A binder at this site has to meet two kinds of chemistry at close quarters: hydrophobic side chains that gain from being covered, and charged or polar groups that need new partners once water is pushed aside. The target is a DUF503 domain-containing protein from Syntrophomonadaceae, and the binder is a nanobody. Every structure and outcome here is computed, so a change in binding is a prediction and never a measurement.

Target sequence: MVVIYGKVELHLPYSQSLKEKRQVVKSISDRVRKRFNISIAEVAGHNLWQASTLGFSAVAKSYAETERFVQALKETLDLHDEEAHVIDFEYDYVGPQP

Starting nanobody: EVQLVESGGGLVQPGGSLRLSCAASGYTGSLYYMGWYRQAPGKGREFVAAIREDGGTYYADSVKGRFTISRDNSKNTVYLQMNSLRAEDTAVYYCAASARGRAFIDYWGQGTQVTVSS

Computed backbone of the complex, before any changes:
């Protein structure tokens, strides 16, 4: 069992309201959840039109599964490259030794 | 191989100005997103400003009205005009860039020191 957790710092260049920012954040979150059993939520920047910090965590059965999760998150972010930009992406693991 | 090379850093008095430049080489095509981050001693890397290929600009709240970002698309070069500098602007300034179709910052420069001191 491995737990992955981390954060994504987003810059949302076209957003001109909280509603527009929320729509982009929701779209990203929904797409990642469709592929994996994950907790993801905005943890900072709730009142900012053009910035958001997303926190995430997931339980995986192996490090290989966490690698697929990270890839899926990166792919989803890349689909939104005209709506959001990742200015920081950090994650770490908690789990038993292999 | 893609390289980002910063220049224009230095020592300046409070209220002074500096202009940073960052030239990208070794990249085929135009870099979609270019910008600046900074890191003060003992702190994390902080967003400063960015500019897209289409000219859209984005600023951290702490620098709005004082800093202006611009780019020369023909040279893949980004500039940061820094006015009304304050002691809290002291940091190493890193150039950053990402390719079209990438949300992530794939390219980073080596950094240039900006010091604002009396």
């Amino acid at each position: 069992m491995v737990v992955i957790y981390g954060k994504v710092e987003l810059h949302l260049p076209y957003s001109q309201s909280l509603k527009e920012k929320r729509q982009v954040v929701k779209s990203i979150s929904d797409r990642v959840r469709k592929r994996f059993n994950i907790s993801i939520a905005e943890v900072a920047g709730h009142n900012l039109w053009q910035a958001s910090t997303l926190g995430f965590s997931a339980v995986a059965k192996s490090y290989a599964e966490t690698e697929r999760f990270v890839q899926a998150l990166k792919e989803t972010l890349d689909l939104h490259d005209e709506e959001a930009h990742v200015i920081d992406f950090e994650y770490d693991y908690v789990g038993p030794q292999p | 191989e893609v390289q980002l090379v910063e220049s224009g850093g230095g020592l300046v008095q409070p209220g002074g100005s500096l202009r940073l430049s960052c030239a990208a080489s070794g990249y085929t095509g135009s870099l979609y997103y270019m910008g600046w981050y900074r890191q003060a001693p003992g702190k994390g890397r902080e967003f400063v400003a960015a500019i897209r290929e289409d000219g859209g600009t984005y600023y951290a709240d702490s620098v709005k009205g004082r800093f202006t970002i611009s780019r020369d698309n023909s040279k893949n070069t980004v500039y940061l005009q820094m006015n009304s500098l304050r002691a809290e602007d002291t940091a190493v300034y890193y150039c950053a860039a990402s390719a079209r179709g990438r949300a992530f910052i794939d390219y980073w420069g080596q950094g240039t020191q900006v010091t604002v001191s009396s």

Numbering runs sequentially along each chain, with no antibody scheme. The target presents a helix bearing Lys74, Leu77 and Asp78, strands bearing His11, His85, Val86, Ile87 and Phe89, and loops bearing Pro13, Tyr14 and Asp81. The nanobody's CDR3 lies against the helix and pairs its backbone with the target's Val86, CDR2 reaches Pro13 and Tyr14, and framework residues Tyr37 and Phe47 rest on Ile87. Each round edits the best design so far, called the parent.

Round 1 combines D54V in CDR2 with I105A in CDR3. The binder's Asp54 hydrogen-bonds to the target's Tyr14, and its Ile105 lies against His85. The pair is predicted to be harmful, and the variant has no reliable docking arrangement. Valine cannot make that side-chain bond and alanine covers less surface, so either loss could be responsible.

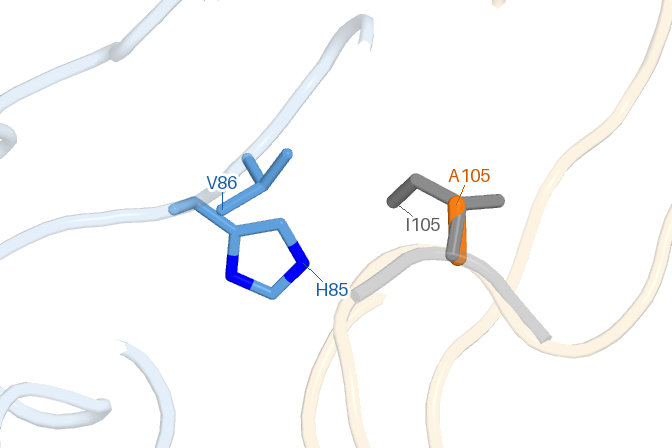
I105A is superimposed on the parent near the target's His85 and Val86, with the old side chain gray, the new one orange and target residues blue. Dashes in these pictures mark polar contacts in a single prediction; the text counts only contacts that most of the models share.

Round 2 tries Y32W in CDR1, where the tyrosine only grazes the target's Asp81 and Glu82. The edit is predicted to be harmless but brings no gain, so the parent stays. The variant's placement is uncertain. A larger aromatic ring presumably has little to offer two carboxylates.

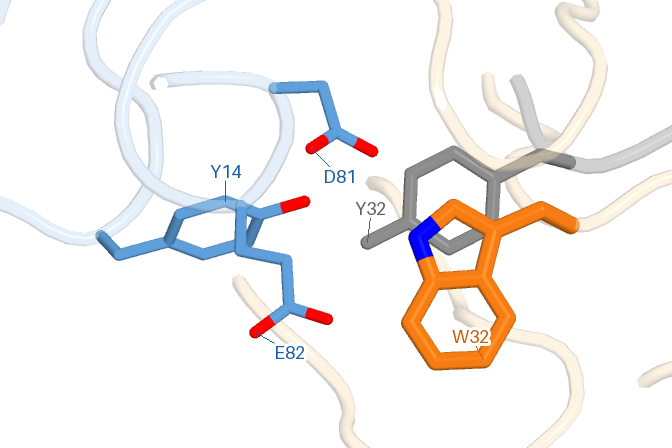
Y32W is shown with the target's Tyr14, Asp81 and Glu82.

Round 3 makes A103L and F104Y in CDR3. The binder's Ala103 sits against the target's Asp81 and uses its backbone to hydrogen-bond with Asp78 and the backbone of Val86. Its neighbor Phe104 nestles among Lys74, Leu77, Val86 and Phe89. By the score, the variant is inferior, and it cannot be placed with confidence. Leucine may crowd the backbone pairing, or the added hydroxyl may suit its hydrophobic surroundings poorly.

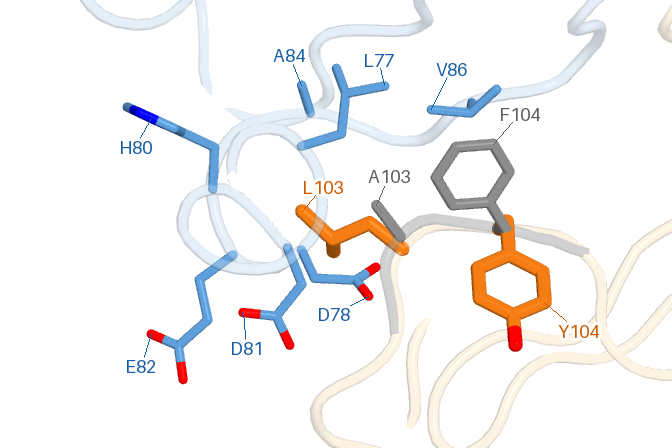
A103L and F104Y are superimposed on the parent near the target's Leu77, Asp78, Asp81 and Val86.

Round 4 pairs S98D with A103G, both in CDR3. Ser98 brushes the target's His85, while Ala103 holds the backbone bonds just described. These edits are predicted to be harmful, again with no dependable model of the complex. Glycine could loosen the loop, and aspartate adds negative charge facing an already acidic site.

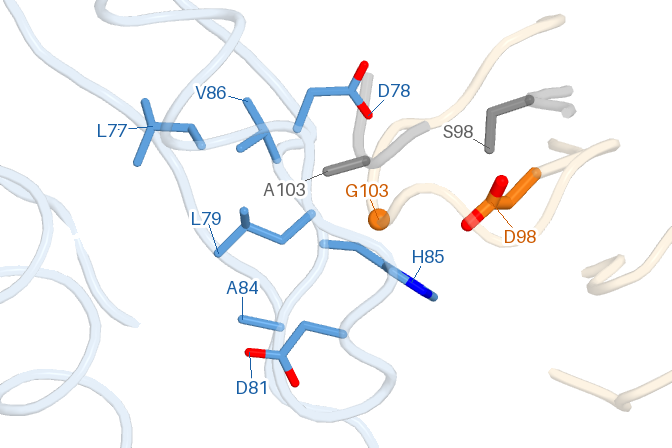
S98D and A103G appear with the target's Asp78, Asp81, His85 and Val86.

Round 5 puts the same S98D with R52T in CDR2. Ser98 has its light touch on His85, and Arg52 both stacks against and hydrogen-bonds to the target's Tyr14. The result is inferior by the score, with an unresolved binding mode. Threonine is probably too short to replace the arginine's contacts, though the aspartate shared with the previous round is just as suspect.

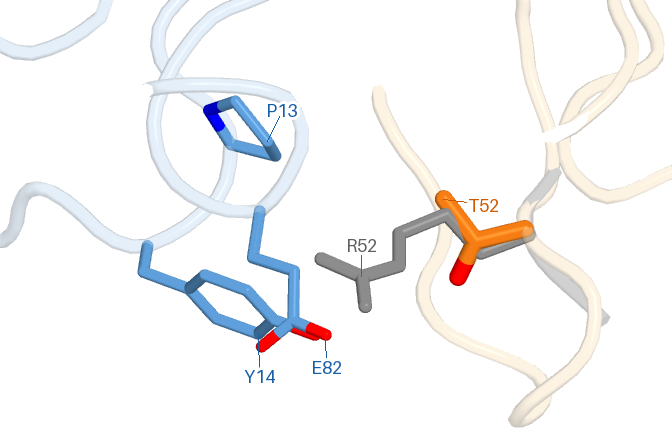
R52T is superimposed on the parent beside the target's Pro13, Tyr14 and Glu82.

Round 6 brings G101A and R102M to CDR3. The backbone of Gly101 hydrogen-bonds to the target's Asp81, and Arg102 lies along Asp78 in a salt bridge. The prediction is that the pair is harmful, and no trustworthy arrangement emerges. Methionine gives up the charge, while alanine may resist a backbone turn that glycine allows.

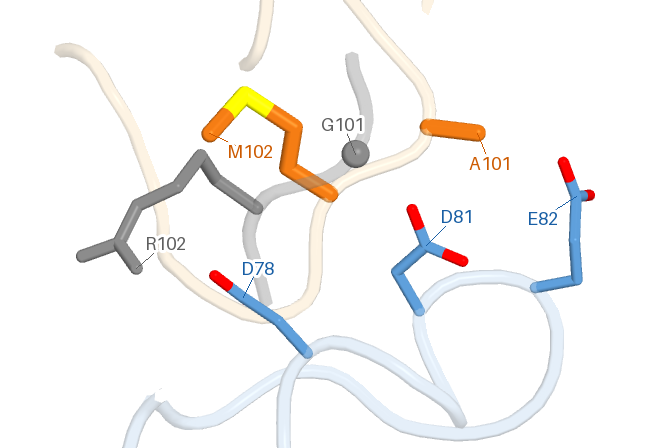
G101A and R102M are drawn with the target's Asp78, Asp81 and Glu82.

Round 7 joins Y32K in CDR1 to Y58F in CDR2. Tyr32 skims the target's Asp81 and Glu82, and Tyr58 leans on Pro13. This variant is superior by the score and becomes the parent. Lys32 forms salt bridges with both acids and a hydrogen bond to the Asp81 backbone, while Phe58 settles on His11 and Ile87. The binder's Arg52 picks up Pro13, and its Phe47 lets go of His11. Charge pairing is a plausible source of the gain, given that tryptophan at 32 adds nothing, but the new ring packing could contribute too.

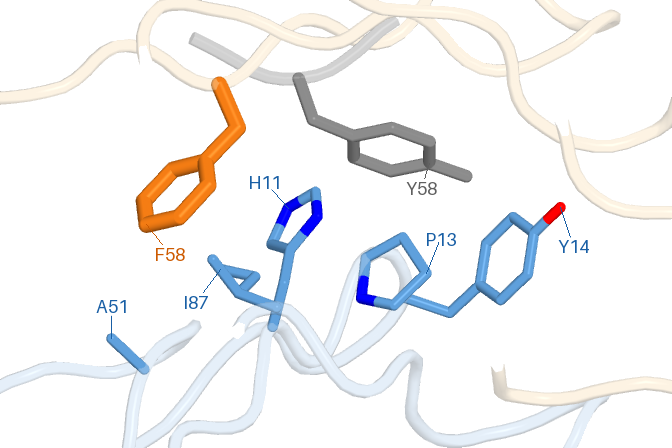
Y58F is shown among the target's His11, Pro13, Tyr14 and Ile87.

Round 8 makes L31F in CDR1 and R52Y in CDR2. Leu31 has no lasting contact with the target, whereas Arg52 rests on Pro13 and Tyr14. Together the edits are predicted to be helpful, and both are carried forward. Tyr52 hydrogen-bonds to His11 and fits against His11, Pro13 and His85, and the binder's Ser98 now presses on His85 as well. Phe31 stays clear of the target. A ring with a polar tip suits histidines, which makes the tyrosine the likelier contributor, although it is not tested alone.

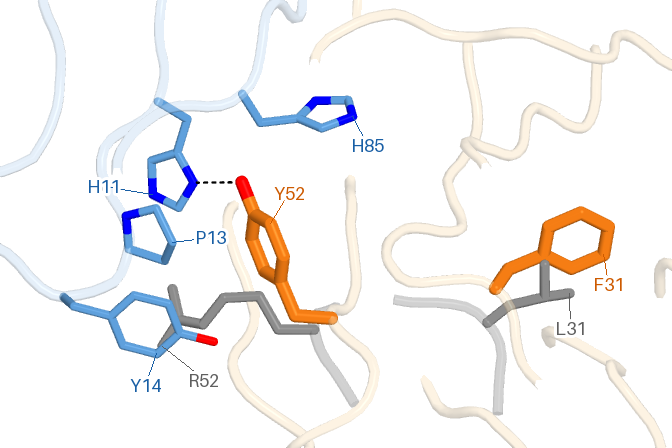
L31F and R52Y are shown with the target's His11, Pro13, Tyr14 and His85.

Round 9 introduces E53D in CDR2 with S98M and I105F in CDR3. Glu53 makes no consistent contact. In this parent, Ser98 touches and hydrogen-bonds to the target's His85, which Ile105 only grazes. The score puts the variant ahead as superior, making it the new parent. Met98 lies on His85 without the hydrogen bond, Phe105 brushes Val86 and Ile87, and Asp53 remains out of contact.

Elsewhere on the binder, Lys32 gains contact with His85, Tyr52 hydrogen-bonds to it, and Tyr33 hydrogen-bonds to His11. Asp54 loses its packing on Tyr14, and Ala103 loses a backbone bond to His85. A snugger enclosure of His85 may explain the gain, but no single edit can claim it.

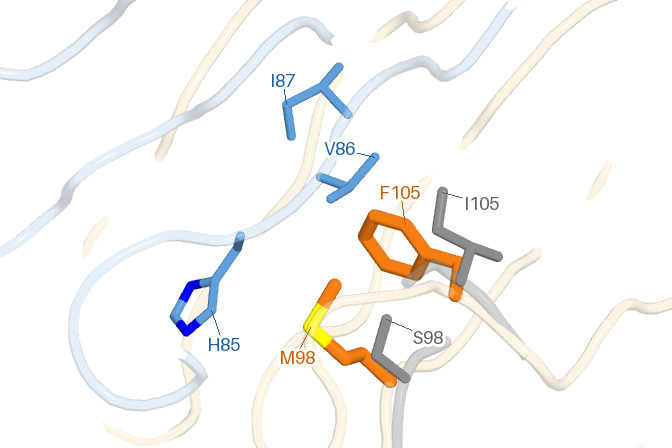
S98M and I105F appear beside the target's His85, Val86 and Ile87.

Round 10 tests G101N with F104M. Gly101 has its backbone bond to the target's Asp81, and Phe104 fills the space among Lys74, Leu77, Val86 and Phe89. The pair is predicted to be very harmful, leaving no credible placement on the target. A flexible methionine may fill that space less well than a flat ring, and asparagine may disturb the loop.

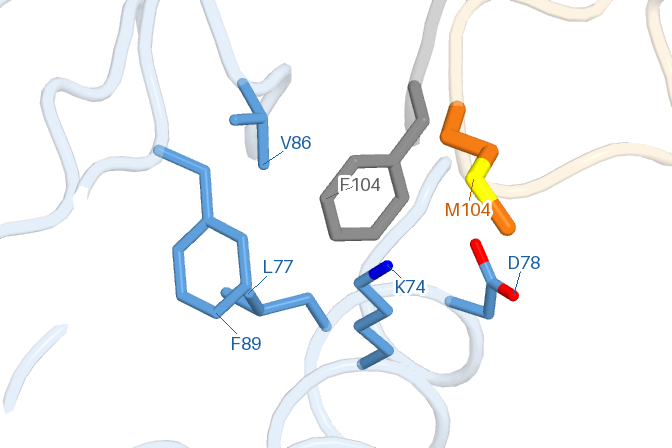
F104M is superimposed on the parent among the target's Lys74, Leu77, Asp78, Val86 and Phe89.

Round 11 makes F104Y alone, adding a hydroxyl to the ring that contacts the target's Lys74, Leu77, Val86 and Phe89. The variant is far inferior by the score. Tyr104 keeps Lys74 and Val86 and touches Asp78, but loses Leu77 and Phe89, and the binder's Arg102 no longer packs against Asp78. The likely reason is that the hydrophobic pocket has neither room nor a partner for the hydroxyl, so the ring shifts.

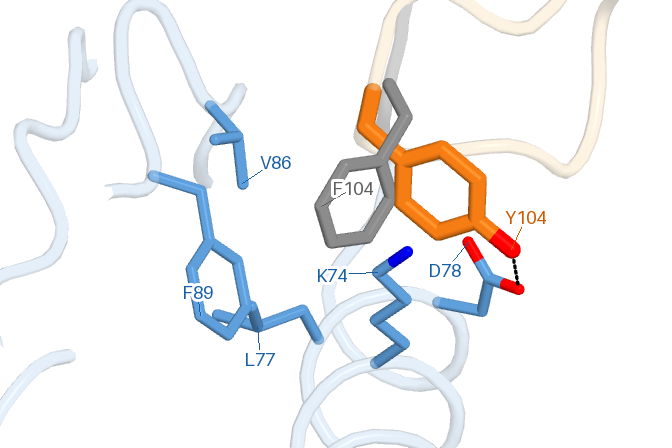
F104Y is drawn with the target's Lys74, Leu77, Asp78, Val86 and Phe89.

Round 12 couples Y33R in CDR1 with G101V. Tyr33 hydrogen-bonds to the target's His11 and lies on His85, and Gly101 bonds through its backbone to Asp81. The combination is predicted to be strongly harmful, and its binding mode is unclear. Arginine may be awkward to bury beside the histidines, and branched valine is a poor stand-in for glycine in a tight loop.

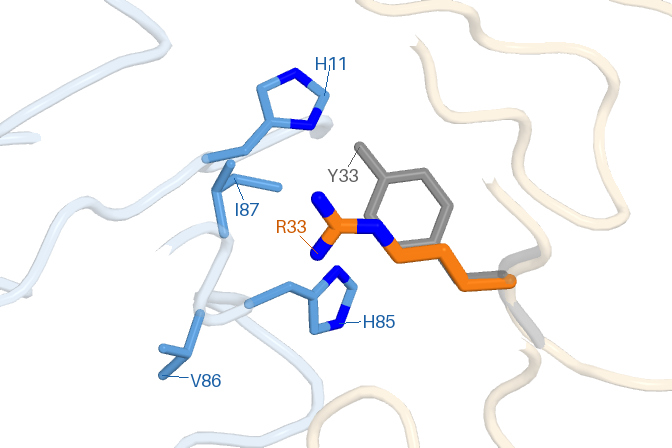
Y33R is superimposed on the parent near the target's His11, His85, Val86 and Ile87.

Round 13 swaps neighboring rings for branched side chains with F104I and F105V. Phe104 occupies the pocket lined by the target's Lys74, Leu77, Val86 and Phe89, while Phe105 lightly touches Val86 and Ile87. By the score, this is inferior by a wide margin. Ile104 reaches only Lys74 and Val86, Val105 makes no lasting contact, and the binder's Tyr33 loses its bond to His11. Leu77 and Phe89 are the same partners that tyrosine loses, suggesting that this pocket needs the right shape as well as hydrophobicity, though the edit at 105 may share the blame.

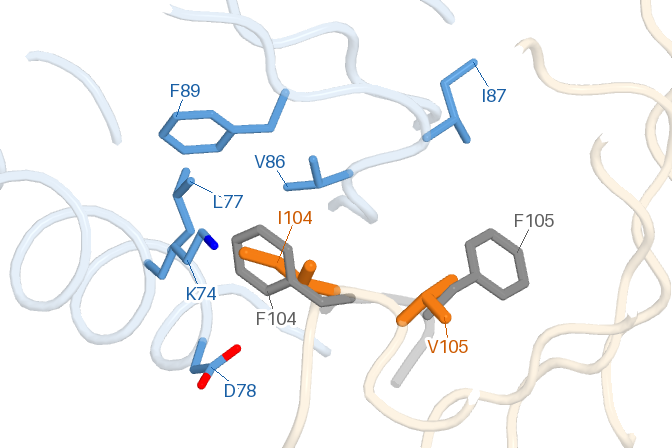
F104I and F105V are shown with the target's Lys74, Leu77, Val86, Ile87 and Phe89.

Round 14 makes the single edit Y33L, replacing the tyrosine that hydrogen-bonds to the target's His11 and rests on His85. It is predicted to be helpful, and the variant takes over as parent. Leu33 only brushes His85, while the binder's Phe104 gains contact with Asp78. These contacts do not readily explain the gain. Perhaps a smaller side chain eases crowding around the histidines, which Tyr52 already supplies with hydrogen bonds.

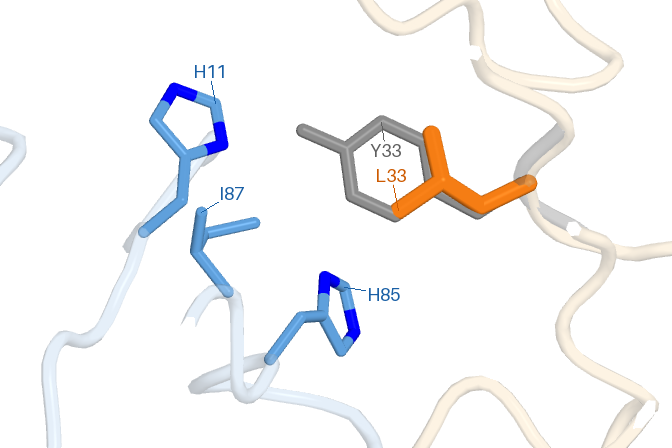
Y33L appears with the target's His11, His85 and Ile87.

Round 15 combines Y52F, D54S and R102N. Tyr52 hydrogen-bonds to the target's His11 and His85 and lies against both and Pro13. Asp54 grazes Tyr14, and Arg102 is salt-bridged to Asp78. The set is predicted to be very harmful. Phe52 retains Pro13 and His85 but loses His11 and the hydrogen bonds, Ser54 has no stable contact, and Asn102 merely skims Asp78 and Asp81. The binder's Phe104 also slips off Asp78. Losing the hydroxyl and the salt bridge probably accounts for the drop, in unknown proportions.

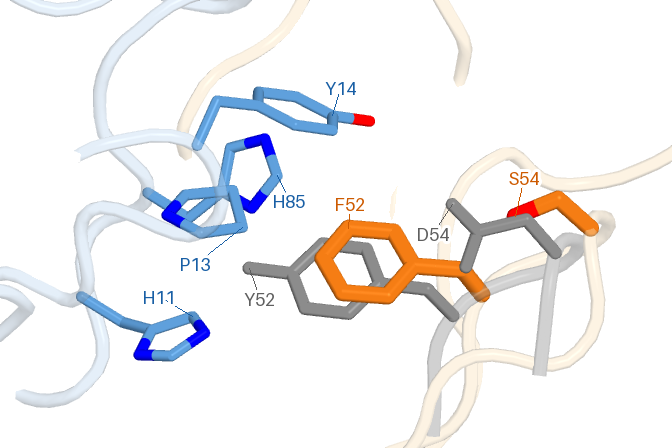
Y52F and D54S are drawn beside the target's His11, Pro13, Tyr14 and His85.

Round 16 applies L33G, F58S and F105L, one in each CDR. Leu33 lightly touches the target's His85, Phe58 covers His11 and Ile87, and Phe105 brushes Val86 and Ile87. The outcome is far inferior by the score, with no reliable structure for the complex. Each edit removes bulk, so together they may leave the strand surface poorly covered.

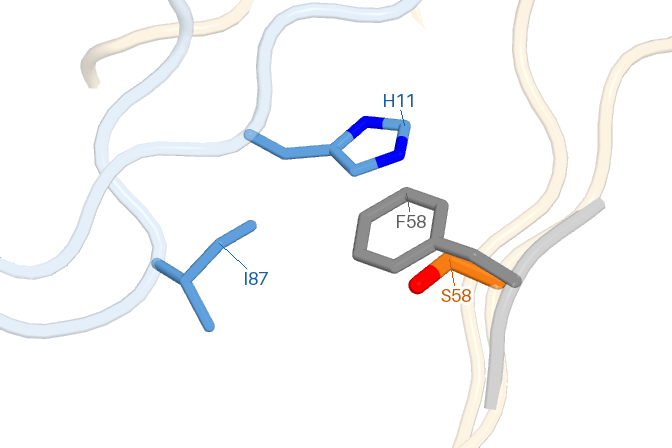
F58S is superimposed on the parent next to the target's His11 and Ile87.

Round 17 restores the starting residues at positions 52 and 58 with Y52R and F58Y. Tyr52 bonds to the target's His11 and His85 and touches Pro13, and Phe58 sits on His11 and Ile87. The reversal is predicted to be harmful, and the parent stays. Arg52 returns to Pro13 and Tyr14 without bonding to the histidines, Tyr58 keeps His11 but not Ile87, and the binder's Leu33 moves closer onto His85. This suggests that the CDR2 edits of rounds 7 and 8 matter, at least jointly.

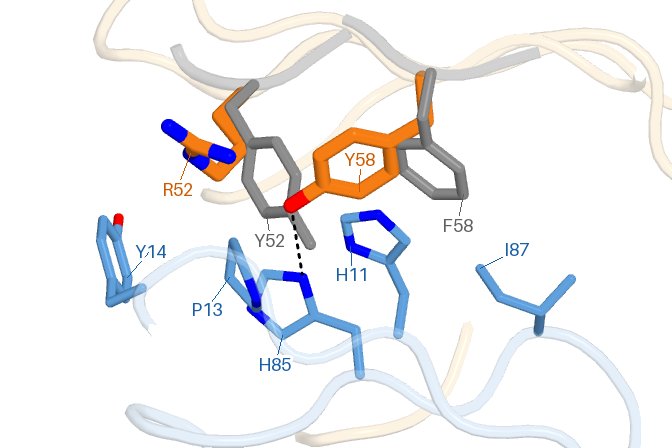
Y52R and F58Y are shown with the target's His11, Pro13, Tyr14, His85 and Ile87.

The best design overall comes from round 14 and carries L31F, Y32K, Y33L, R52Y, E53D, Y58F, S98M and I105F. It is far superior to the start by the score, and its interface is predicted with confidence.

Its sequence: EVQLVESGGGLVQPGGSLRLSCAASGYTGSFKLMGWYRQAPGKGREFVAAIYDDGGTFYADSVKGRFTISRDNSKNTVYLQMNSLRAEDTAVYYCAAMARGRAFFDYWGQGTQVTVSS

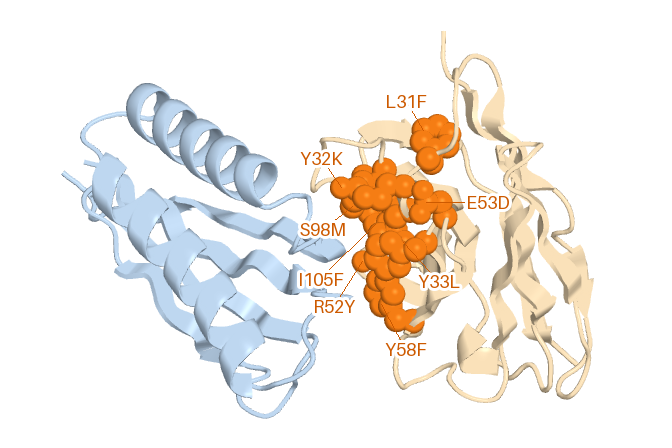
The whole complex shows the target in pale blue, the binder in pale orange and the side chains that differ from the start as orange spheres.

The predictions favor a binder anchored by phenylalanine at 104, in the pocket formed by the target's Lys74, Leu77, Val86 and Phe89. They favor keeping Gly101 and Ala103, whose backbones bond to the target's Asp81, Asp78 and Val86. Every variant that replaces either fares worse, though always with another edit present. The acidic patch appears to want positive partners, with Arg102 facing Asp78 and Lys32 facing Asp81.

Across the strands, the preferred arrangement has Tyr52 hydrogen-bonding to the target's His11 and His85, Met98 lying on His85, and Phe58 and Phe47 covering Ile87, whose backbone bonds to the binder's Tyr37. Leucine is preferred to tyrosine at 33, while the edits at 31, 53 and 105 show no clear benefit of their own. The firmest thing to avoid is a hydroxyl on the ring at 104. On the less direct evidence of combined edits, the predictions also disfavor non-aromatic residues there, aspartate at 98, loss of the charge at 102 or the hydroxyl at 52, and stripping several side chains off the strand surface at once.